Designing an antibody against V-type ATP synthase subunit F

The target is V-type ATP synthase subunit F from a Methanomicrobiales archaeon, whose residues carry no prefix here: MKMAVLGDEDLVWGMMLAGIRKARITKGPDDTREALNEWLRSPEIGVILLAGYAADQVRPFLSTVRKSRRLYPLIIEIRDESRRESNQSDPVGSERMGGTHGEGSHG

The starting antibody Fv, with heavy (H:) and light (L:) chains each numbered sequentially, is: VH: QVQLQQWGAGLLKPSETLSLTCGVYGESISDYYWSWVRQPPGKRLEWIGEILGEEVKMYHPSLKSRVTISLDMSKNQFSLNLTSVTAADTAVYFCARGPDGDPFYFGPWGQGTLVTVSS VL: DIQMTQSPSFVSASVGDRVTITCRASQGISNYLAWYQQKPGKAPKLVIYAASTLQSGVPSRFSGSGSGTEFTLTISSLQPEDFATYYCQHASAYTSFGQGTKLEIK

Co-folded model of the target and the binder:
Amino acid sequence: MKMAVLGDEDLVWGMMLAGIRKARITKGPDDTREALNEWLRSPEIGVILLAGYAADQVRPFLSTVRKSRRLYPLIIEIRDESRRESNQSDPVGSERMGGTHGEGSHG
Amino acid sequence: QVQLQQWGAGLLKPSETLSLTCGVYGESISDYYWSWVRQPPGKRLEWIGEILGEEVKMYHPSLKSRVTISLDMSKNQFSLNLTSVTAADTAVYFCARGPDGDPFYFGPWGQGTLVTVSS
Amino acid sequence: DIQMTQSPSFVSASVGDRVTITCRASQGISNYLAWYQQKPGKAPKLVIYAASTLQSGVPSRFSGSGSGTEFTLTISSLQPEDFATYYCQHASAYTSFGQGTKLEIK
């Protein structure tokens, strides 16, 4: 079973240096849900490390997944209290400021 | 023991919206993934998308812009809407439980609904 | 997407024959493969999952093998009810089915 990581640049780079090969920098809540959906269907992945701020943005999604009958992958939230106080890892920090486009890309 | 029964209109004109409903009998809809799968005449099965609860949805990329799958917990039902249909959408449409298990598979299935998009 | 390719497309066989159907994945999928039986006008029925695990209620004449990219479904002694179309399926990320193998009576 492999591990995957989803979050901001610092978490992703740190985990890649630690040897995790499945890594994605999330661009917002829609991107986080898309990555989780893909990895939930990847039987080789046993653990997903998820940045705490990203988890907070998709709480209803996570609650739904955790109530399902699937045991794996385990989604482990990585908390960084200093991140909330000192800096937002997203460039804008709010999808509402971006209007209707969210991540802005098609496909 | 668990049974799926589906219904909806089977004859459509181009540009209309396909709408199908699947009723689940013998267990609660809330704890499983539920899918729509279609089979064009003489062709392979094609997964359309899936839903888990109200918050988790995934659609095939080729259909994502036209597909909505919805769930009604009070009726123990889930539904498929496919907008702007063309002749290429002519198929037998199935609802199914899944993909679930280890590894992922489907079953039980609905009885199927032939949807024909006329000219 | 992982493409699933089945061979042969058609098998003509008699009751009592041994039949082997193959499925190839475009990249390695470990044992994450299921086999379905489908009769005309009916929904598919799960036969084998995890490449080789027989679904409950399926006769023991059915068996599956393989891992990685090459998989087989074998029916050791065909019965009249076994004439159907058979599909392999992989469900990593997006679900993908093979094109089918129609098993016909000779």
């Amino acid at each position: 079973m492999k591990m995957a990581v989803l979050g901001d640049e610092d978490l992703v780079w740190g985990m890649m240096l630690a040897g995790i090969r499945k890594a994605r920098i999330t661009k917002g809540p829609d991107d986080t849900r898309e990555a989780l959906n893909e990895w939930l269907r990847s039987p080789e992945i046993g653990v997903i490390l998820l940045a705490g701020y990203a988890a907070d943005q998709v709480r209803p999604f996570l609650s739904t997944v955790r109530k399902s009958r699937r045991l794996y992958p385990l989604i482990i939230e990585i908390r960084d209290e200093s991140r909330r106080e000192s800096n937002q890892s997203d460039p804008v920090g709010s999808e509402r400021m971006g209007g209707t486009h969210g991540e802005g890309s098609h496909g | 023991q668990v049974q799926l029964q589906q219904w909806g209109a089977g004859l459509l004109k181009p540009s209309e919206t396909l709408s199908l409903t699947c009723g689940v009998y013998g267990e609660s809809i809330s704890d499983y993934y539920w899918s729509w799968v279609r089979q064009p005449p003489g062709k392979r099965l094609e997964w359309i998308g899936e839903i888990l609860g109200e918050e988790v949805k995934m659609y095939h990329p080729s259909l994502k812009s036209r597909v909505t799958i919805s769930l009604d917990m009070s009726k123990n039902q889930f539904s498929l809407n496919l907008t702007s249909v063309t002749a290429a959408d002519t198929a037998v449409y199935f609802c199914a439980r899944g993909p679930d298990g280890d590894p992922f598979y489907f079953g039980p299935w609905g009885q199927g609904t032939l949807v024909t998009v006329s000219s | 997407d992982i493409q699933m390719t089945q061979s042969p497309s058609f098998v003509s066989a008699s009751v009592g024959d041994r039949v082997t159907i193959t499925c190839r994945a475009s990249q390695g999928i470990s044992n994450y493969l299921a086999w379905y039986q489908q009769k005309p006008g009916k929904a598919p029925k799960l036969v084998i999952y995890a490449a080789s695990t027989l679904q409950s209620g399926v006769p023991s004449r059915f068996s599956g093998s393989g891992s990685g990219t090459e998989f087989t479904l074998t029916i050791s002694s065909l019965q009249p009810e076994d004439f159907a179309t058979y599909y392999c399926q992989h469900a990593s990320a997006y679900t993908s089915f093979g094109q089918g193998t129609k098993l016909e009576i000779k």

Nothing here is measured in a lab; every structure and every outcome is a computational prediction.

The first design has three mutations: H:Met58 to Tyr, H:Asp102 to Asn and L:Ala93 to Pro. Predicted binding improves. In CDR-H2, methionine lies against Asn37 and Arg41, and the broader tyrosine also covers Glu38 on the same helix. Neither residue at H:102 makes steady contact, while the proline gives up alanine's backbone hydrogen bond with Arg41. Nearby, L:Ser92 bonds to that arginine's backbone and H:Lys64 pairs with Glu34, though some contacts with Arg69 and Arg70 go. We cannot credit any one mutation, and all three enter the template, our best design so far.

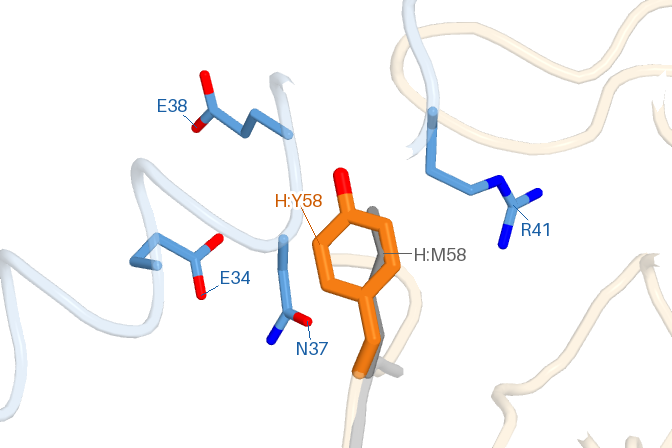
H:Met58 to Tyr beside Glu34, Asn37, Glu38 and Arg41, with the old side chain gray, the new one orange and the target's residues blue. Throughout, dashed lines are the polar contacts of just the one model drawn; the discussion ignores those that don't recur across predictions.

Once L:Thr95 is changed to Ile, the modelled interaction is about as good as the template's. This CDR-L3 threonine hydrogen-bonds to Arg41, whereas isoleucine, with no hydroxyl, only brushes it. The bond from L:Ser92 goes too, so both seem dispensable. We keep threonine.

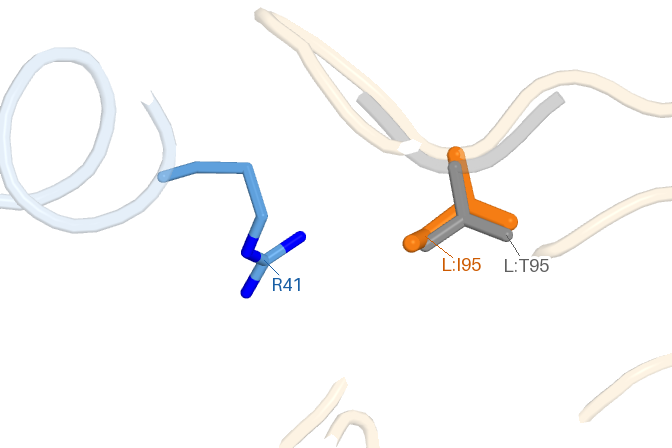
L:Thr95 to Ile beside Arg41.

In the L:Pro93 to Tyr variant, the binder's predicted hold is weaker. Proline hardly reaches Arg41, while tyrosine makes a backbone hydrogen bond with it and rests against Glu38. But L:Ala91 and L:Ser92 lose their bonds to Arg41, and the Glu34 salt bridge breaks. Perhaps the large ring helps itself at its neighbours' expense. Proline stays.

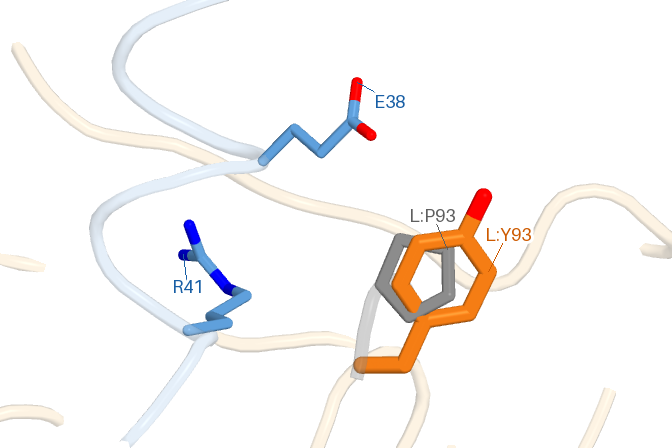
L:Pro93 to Tyr beside Glu38 and Arg41.

Next, H:Tyr33 to Val greatly destabilizes the computed complex. In the template this CDR-H1 tyrosine only grazes Leu40 and Arg70, and valine grazes just Arg70, which hardly explains so large an effect. The ring may support its surroundings, since H:Leu52 loses Thr64 and the Glu34 salt bridge disappears. We retain tyrosine.

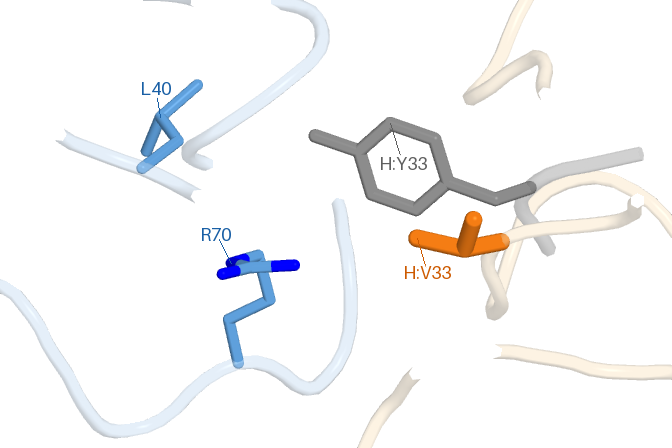
H:Tyr33 to Val beside Leu40 and Arg70.

With H:Leu52 to Tyr, predicted binding worsens. The CDR-H2 leucine sits on Thr64 and Ser68, where a target helix ends. Tyrosine keeps both, adds Lys67, and hydrogen-bonds to the backbone of Lys67 and Ser68. The richer contacts do not account for the result, though a rigid ring may fit here less comfortably. Leucine remains.

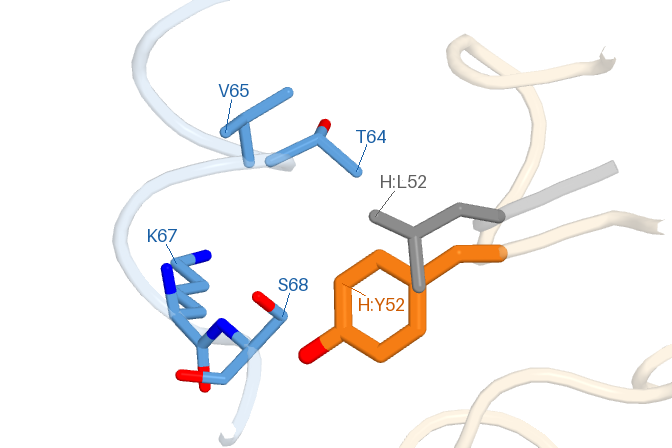
H:Leu52 to Tyr beside Thr64, Val65, Lys67 and Ser68.

When L:Tyr32 becomes Lys, the modelled interaction is undermined. The CDR-L1 tyrosine lies against Pro43, a favourable pairing of aromatic ring and proline, and lysine scarcely meets it. The pose shifts, and H:Phe104, L:Ala91 and L:Ser92 lose contacts with Arg41. A flat ring seems to steady this edge, so it stays.

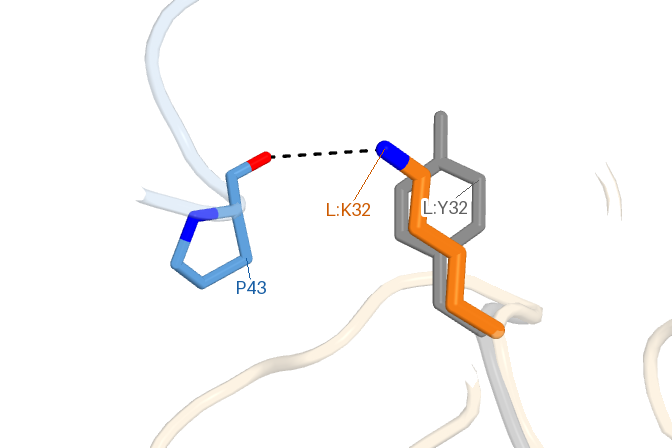
L:Tyr32 to Lys beside Pro43, with the old binder superimposed on the new pose.

Now take the heavy chain's H:Tyr32 to Trp. The predicted hold on the target is stronger. Tyrosine packs against Arg69 and hydrogen-bonds to it; tryptophan gives up the bond but spans both Arg69 and Arg70. Arginines associate well with aromatic faces, so the larger ring plausibly suits this loop. H:Glu27 also gains a salt bridge to Arg69 and H:Leu52 reaches Val65, although H:Arg97 now sits near Arg69's like charge. This becomes the template.

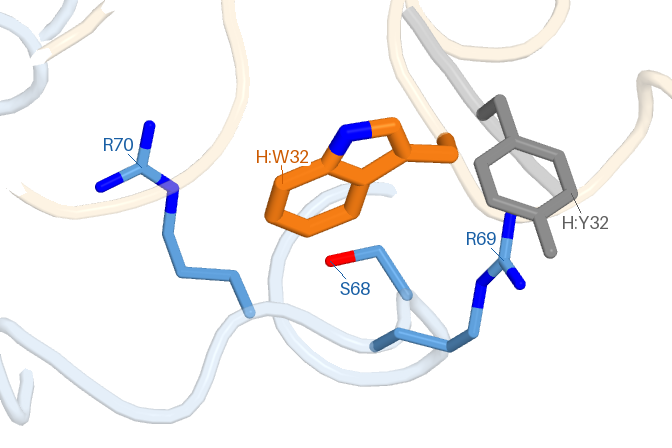
H:Tyr32 to Trp beside Ser68, Arg69 and Arg70.

Together, H:Asp31 to Gly, H:Leu52 to Arg and H:Phe104 to Ile severely destabilize the computed complex. Glycine keeps a backbone bond to Arg69 but loses aspartate's packing and salt bridge. The new arginine bonds to the backbone of Lys67, but leaves Val65 and brings positive charge near Arg69. In CDR-H3, isoleucine keeps Arg41 and trades Pro43 for Arg70. Poorer charge matching is a reasonable suspect, but the effects cannot be separated, and we keep none.

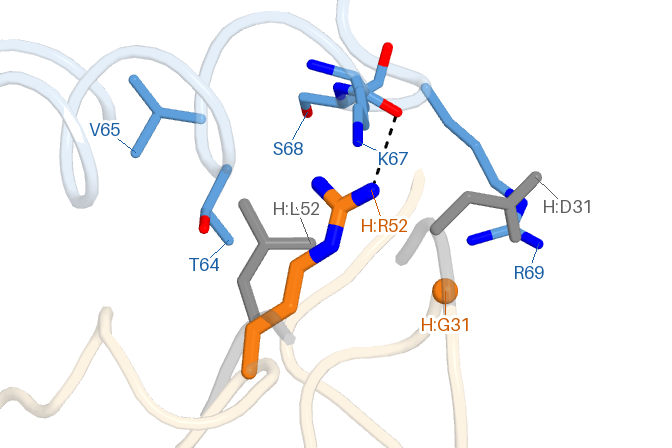
H:Leu52 to Arg and H:Asp31 to Gly beside Thr64, Val65, Lys67, Ser68 and Arg69.

Binding with H:Glu54 to Asp is predicted to worsen. Neither acid touches the target steadily, yet the H:Glu27 salt bridge goes, along with H:Trp32's contact with Arg70 and H:Leu52's with Val65. The shorter side chain may alter the shape of CDR-H2, though that is a guess. Glutamate stays.

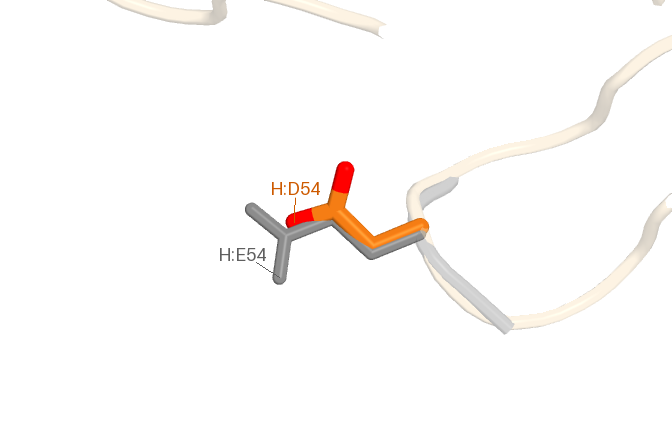
H:Glu54 to Asp, with no target residue near enough to show.

Once we combine H:Glu50 to Gln, H:Gly53 to His and L:Ala91 to Gln, the modelled interaction is badly undermined. In the template, H:Glu50 forms a salt bridge with Arg41, L:Ala91 bonds to that arginine through its own backbone, and H:Gly53 just skims Thr64. The variant cannot be placed reliably, so we have no new contacts to read. Lost charge or added bulk could be responsible, and all three are discarded.

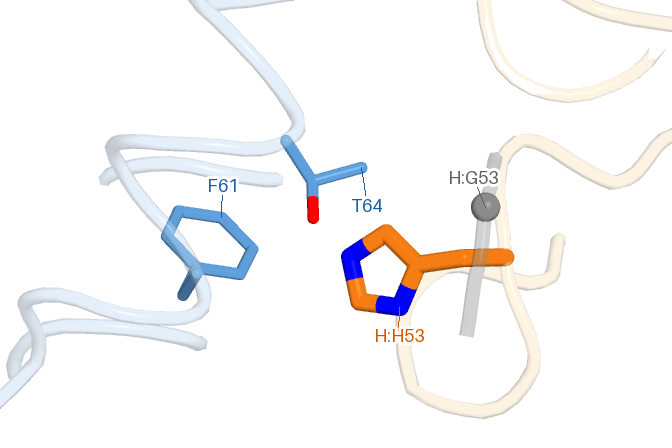
H:Gly53 to His beside Phe61 and Thr64.

In the H:Gly98 to Pro variant, the predicted hold is stronger. Neither residue makes steady contact with the target. Proline restricts the backbone, however, and may settle CDR-H3 into a useful shape. H:Asp100 now pairs with Arg69, H:Phe104 reaches Tyr72, and the framework's H:Trp47 meets Arg41 as H:Pro99 leaves it. We carry this forward as the template.

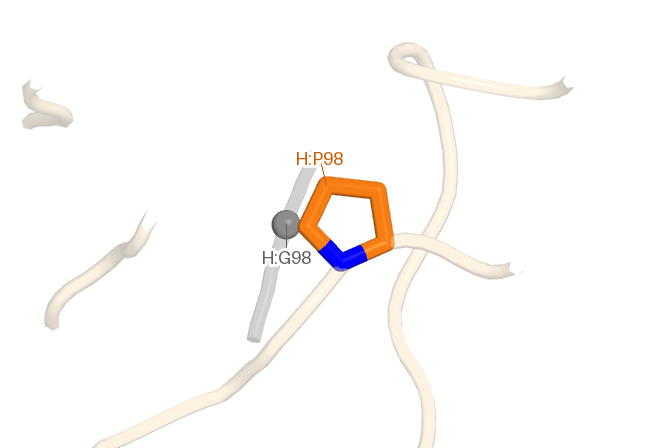
H:Gly98 to Pro, with no target residue near enough to show.

On this template, H:Leu52 to Tyr sharply destabilizes the computed complex. Tyrosine keeps Thr64 and Ser68 but loses Val65, and makes none of its earlier hydrogen bonds. H:Glu27 and H:Asp31 also lose contacts with Arg69. Having fared worse in two settings, the ring probably fits this spot poorly, and leucine stays.

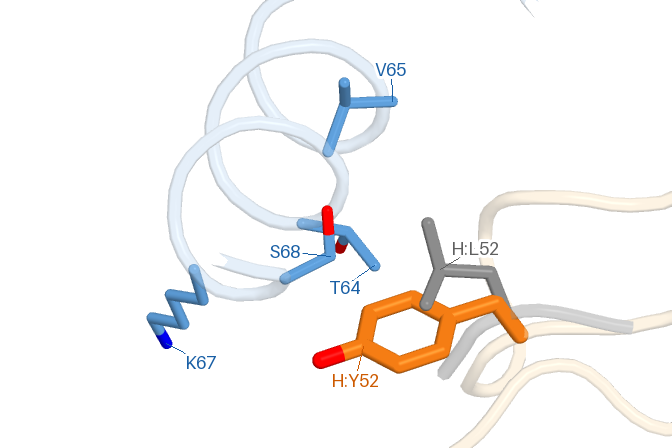
H:Leu52 to Tyr in the newer template, beside Thr64, Val65, Lys67 and Ser68.

With H:Val56 to Ile, predicted binding worsens. Both side chains sit on Phe61 and Thr64, but H:Leu52 loses Val65 and H:Phe104 loses Tyr72. The fit may be snug enough that one extra carbon nudges the binder off other contacts. We keep valine.

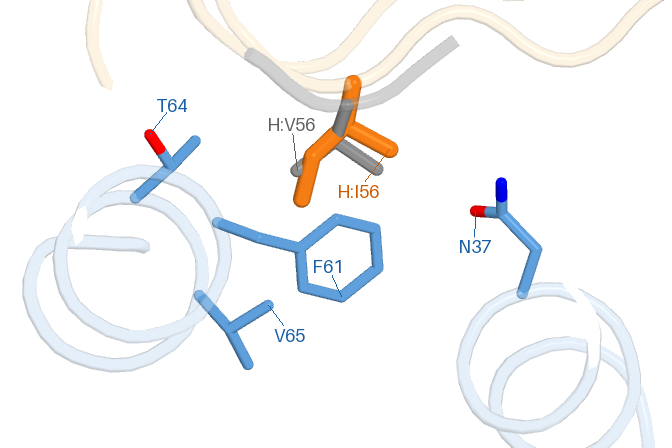
H:Val56 to Ile beside Asn37, Phe61, Thr64 and Val65.

After H:Arg97 is changed to Gln, the modelled interaction is essentially preserved. This removes the like charge near Arg69 at the base of CDR-H3, and glutamine makes only glancing contact. In the light chain, L:Pro93 gains a hydrogen bond while L:Ala91 and L:Ser92 lose theirs. The repulsion may cost little, or these shifts may offset the relief. The template is unchanged.

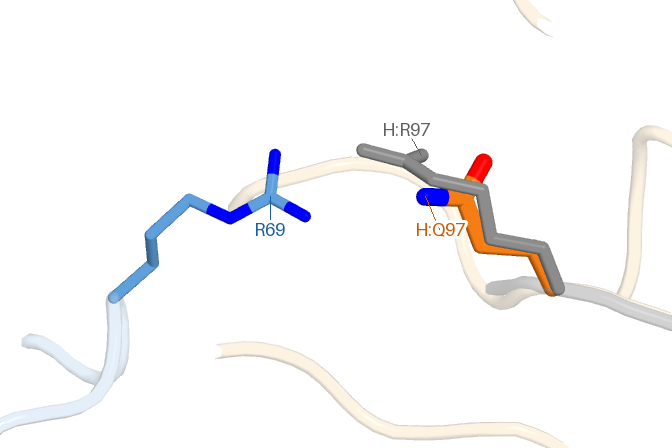
H:Arg97 to Gln beside Arg69.

In the variant with H:Tyr33 to Phe, H:Glu55 to Lys and H:Lys57 to Asn, the predicted hold is far weaker. Phenylalanine still lies against Arg70 but cannot make the hydrogen bond tyrosine has in this template. The new lysine keeps Pro60, and asparagine keeps the backbone bond to Asn37. Elsewhere, H:Glu27, H:Trp32 and H:Trp47 each lose an arginine contact. The missing hydroxyl or the altered charges could matter, but neither is isolated. None is kept.

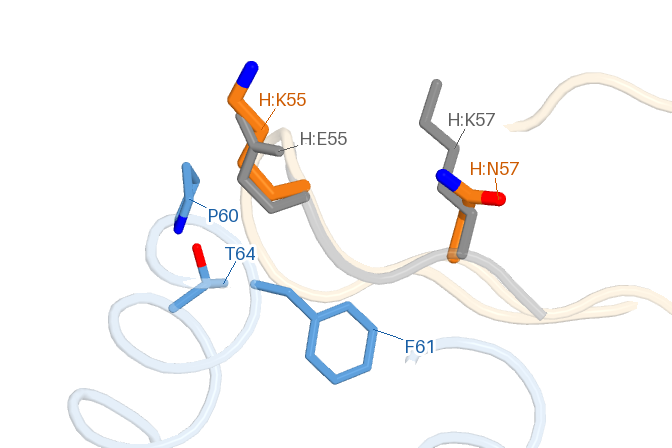
H:Glu55 to Lys and H:Lys57 to Asn beside Pro60, Phe61 and Thr64.

The best design overall carries H:Tyr32 to Trp, H:Met58 to Tyr, H:Gly98 to Pro, H:Asp102 to Asn and L:Ala93 to Pro. It is predicted to bind far better than the start, with a confidently modelled interface.

Its sequence is: VH: QVQLQQWGAGLLKPSETLSLTCGVYGESISDWYWSWVRQPPGKRLEWIGEILGEEVKYYHPSLKSRVTISLDMSKNQFSLNLTSVTAADTAVYFCARPPDGNPFYFGPWGQGTLVTVSS VL: DIQMTQSPSFVSASVGDRVTITCRASQGISNYLAWYQQKPGKAPKLVIYAASTLQSGVPSRFSGSGSGTEFTLTISSLQPEDFATYYCQHASPYTSFGQGTKLEIK

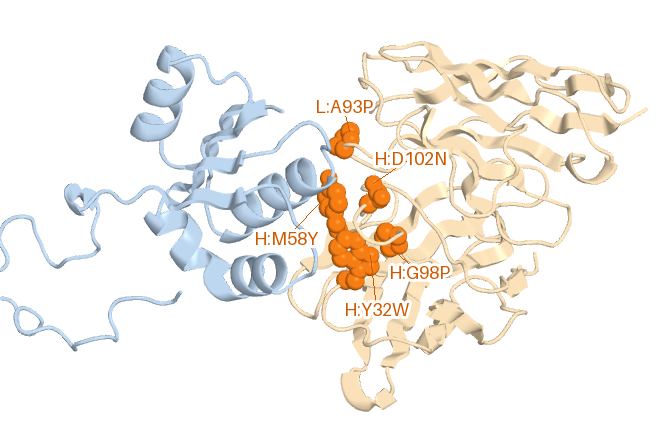
The whole final complex, with the target pale blue, the binder pale orange and side chains that differ from the start as orange spheres.

So what does this target want? The predictions favor aromatic rings and acids around its arginines. Arg69 and Arg70 are met by H:Trp32 and H:Tyr33, with H:Glu27, H:Asp31 and H:Asp100 pairing with Arg69. Arg41 takes the charge of H:Glu50 and the rings of H:Trp47, H:Tyr58 and H:Phe104, while Pro43 suits an aromatic at L:32. Along Phe61, Thr64 and Val65, the models prefer modest aliphatic side chains, leucine at H:52 and valine at H:56. Away from direct contact, they favor proline at H:98 and glutamate at H:54, and they tolerate the substitutions tried at L:95 and H:97.

They argue against extra bulk at H:52, H:56 and L:93, against giving up the rings at H:33 and L:32, and, more tentatively, against removing acids that face the arginines. A new contact is worth weighing against whatever it disturbs in the rest of the modelled interface.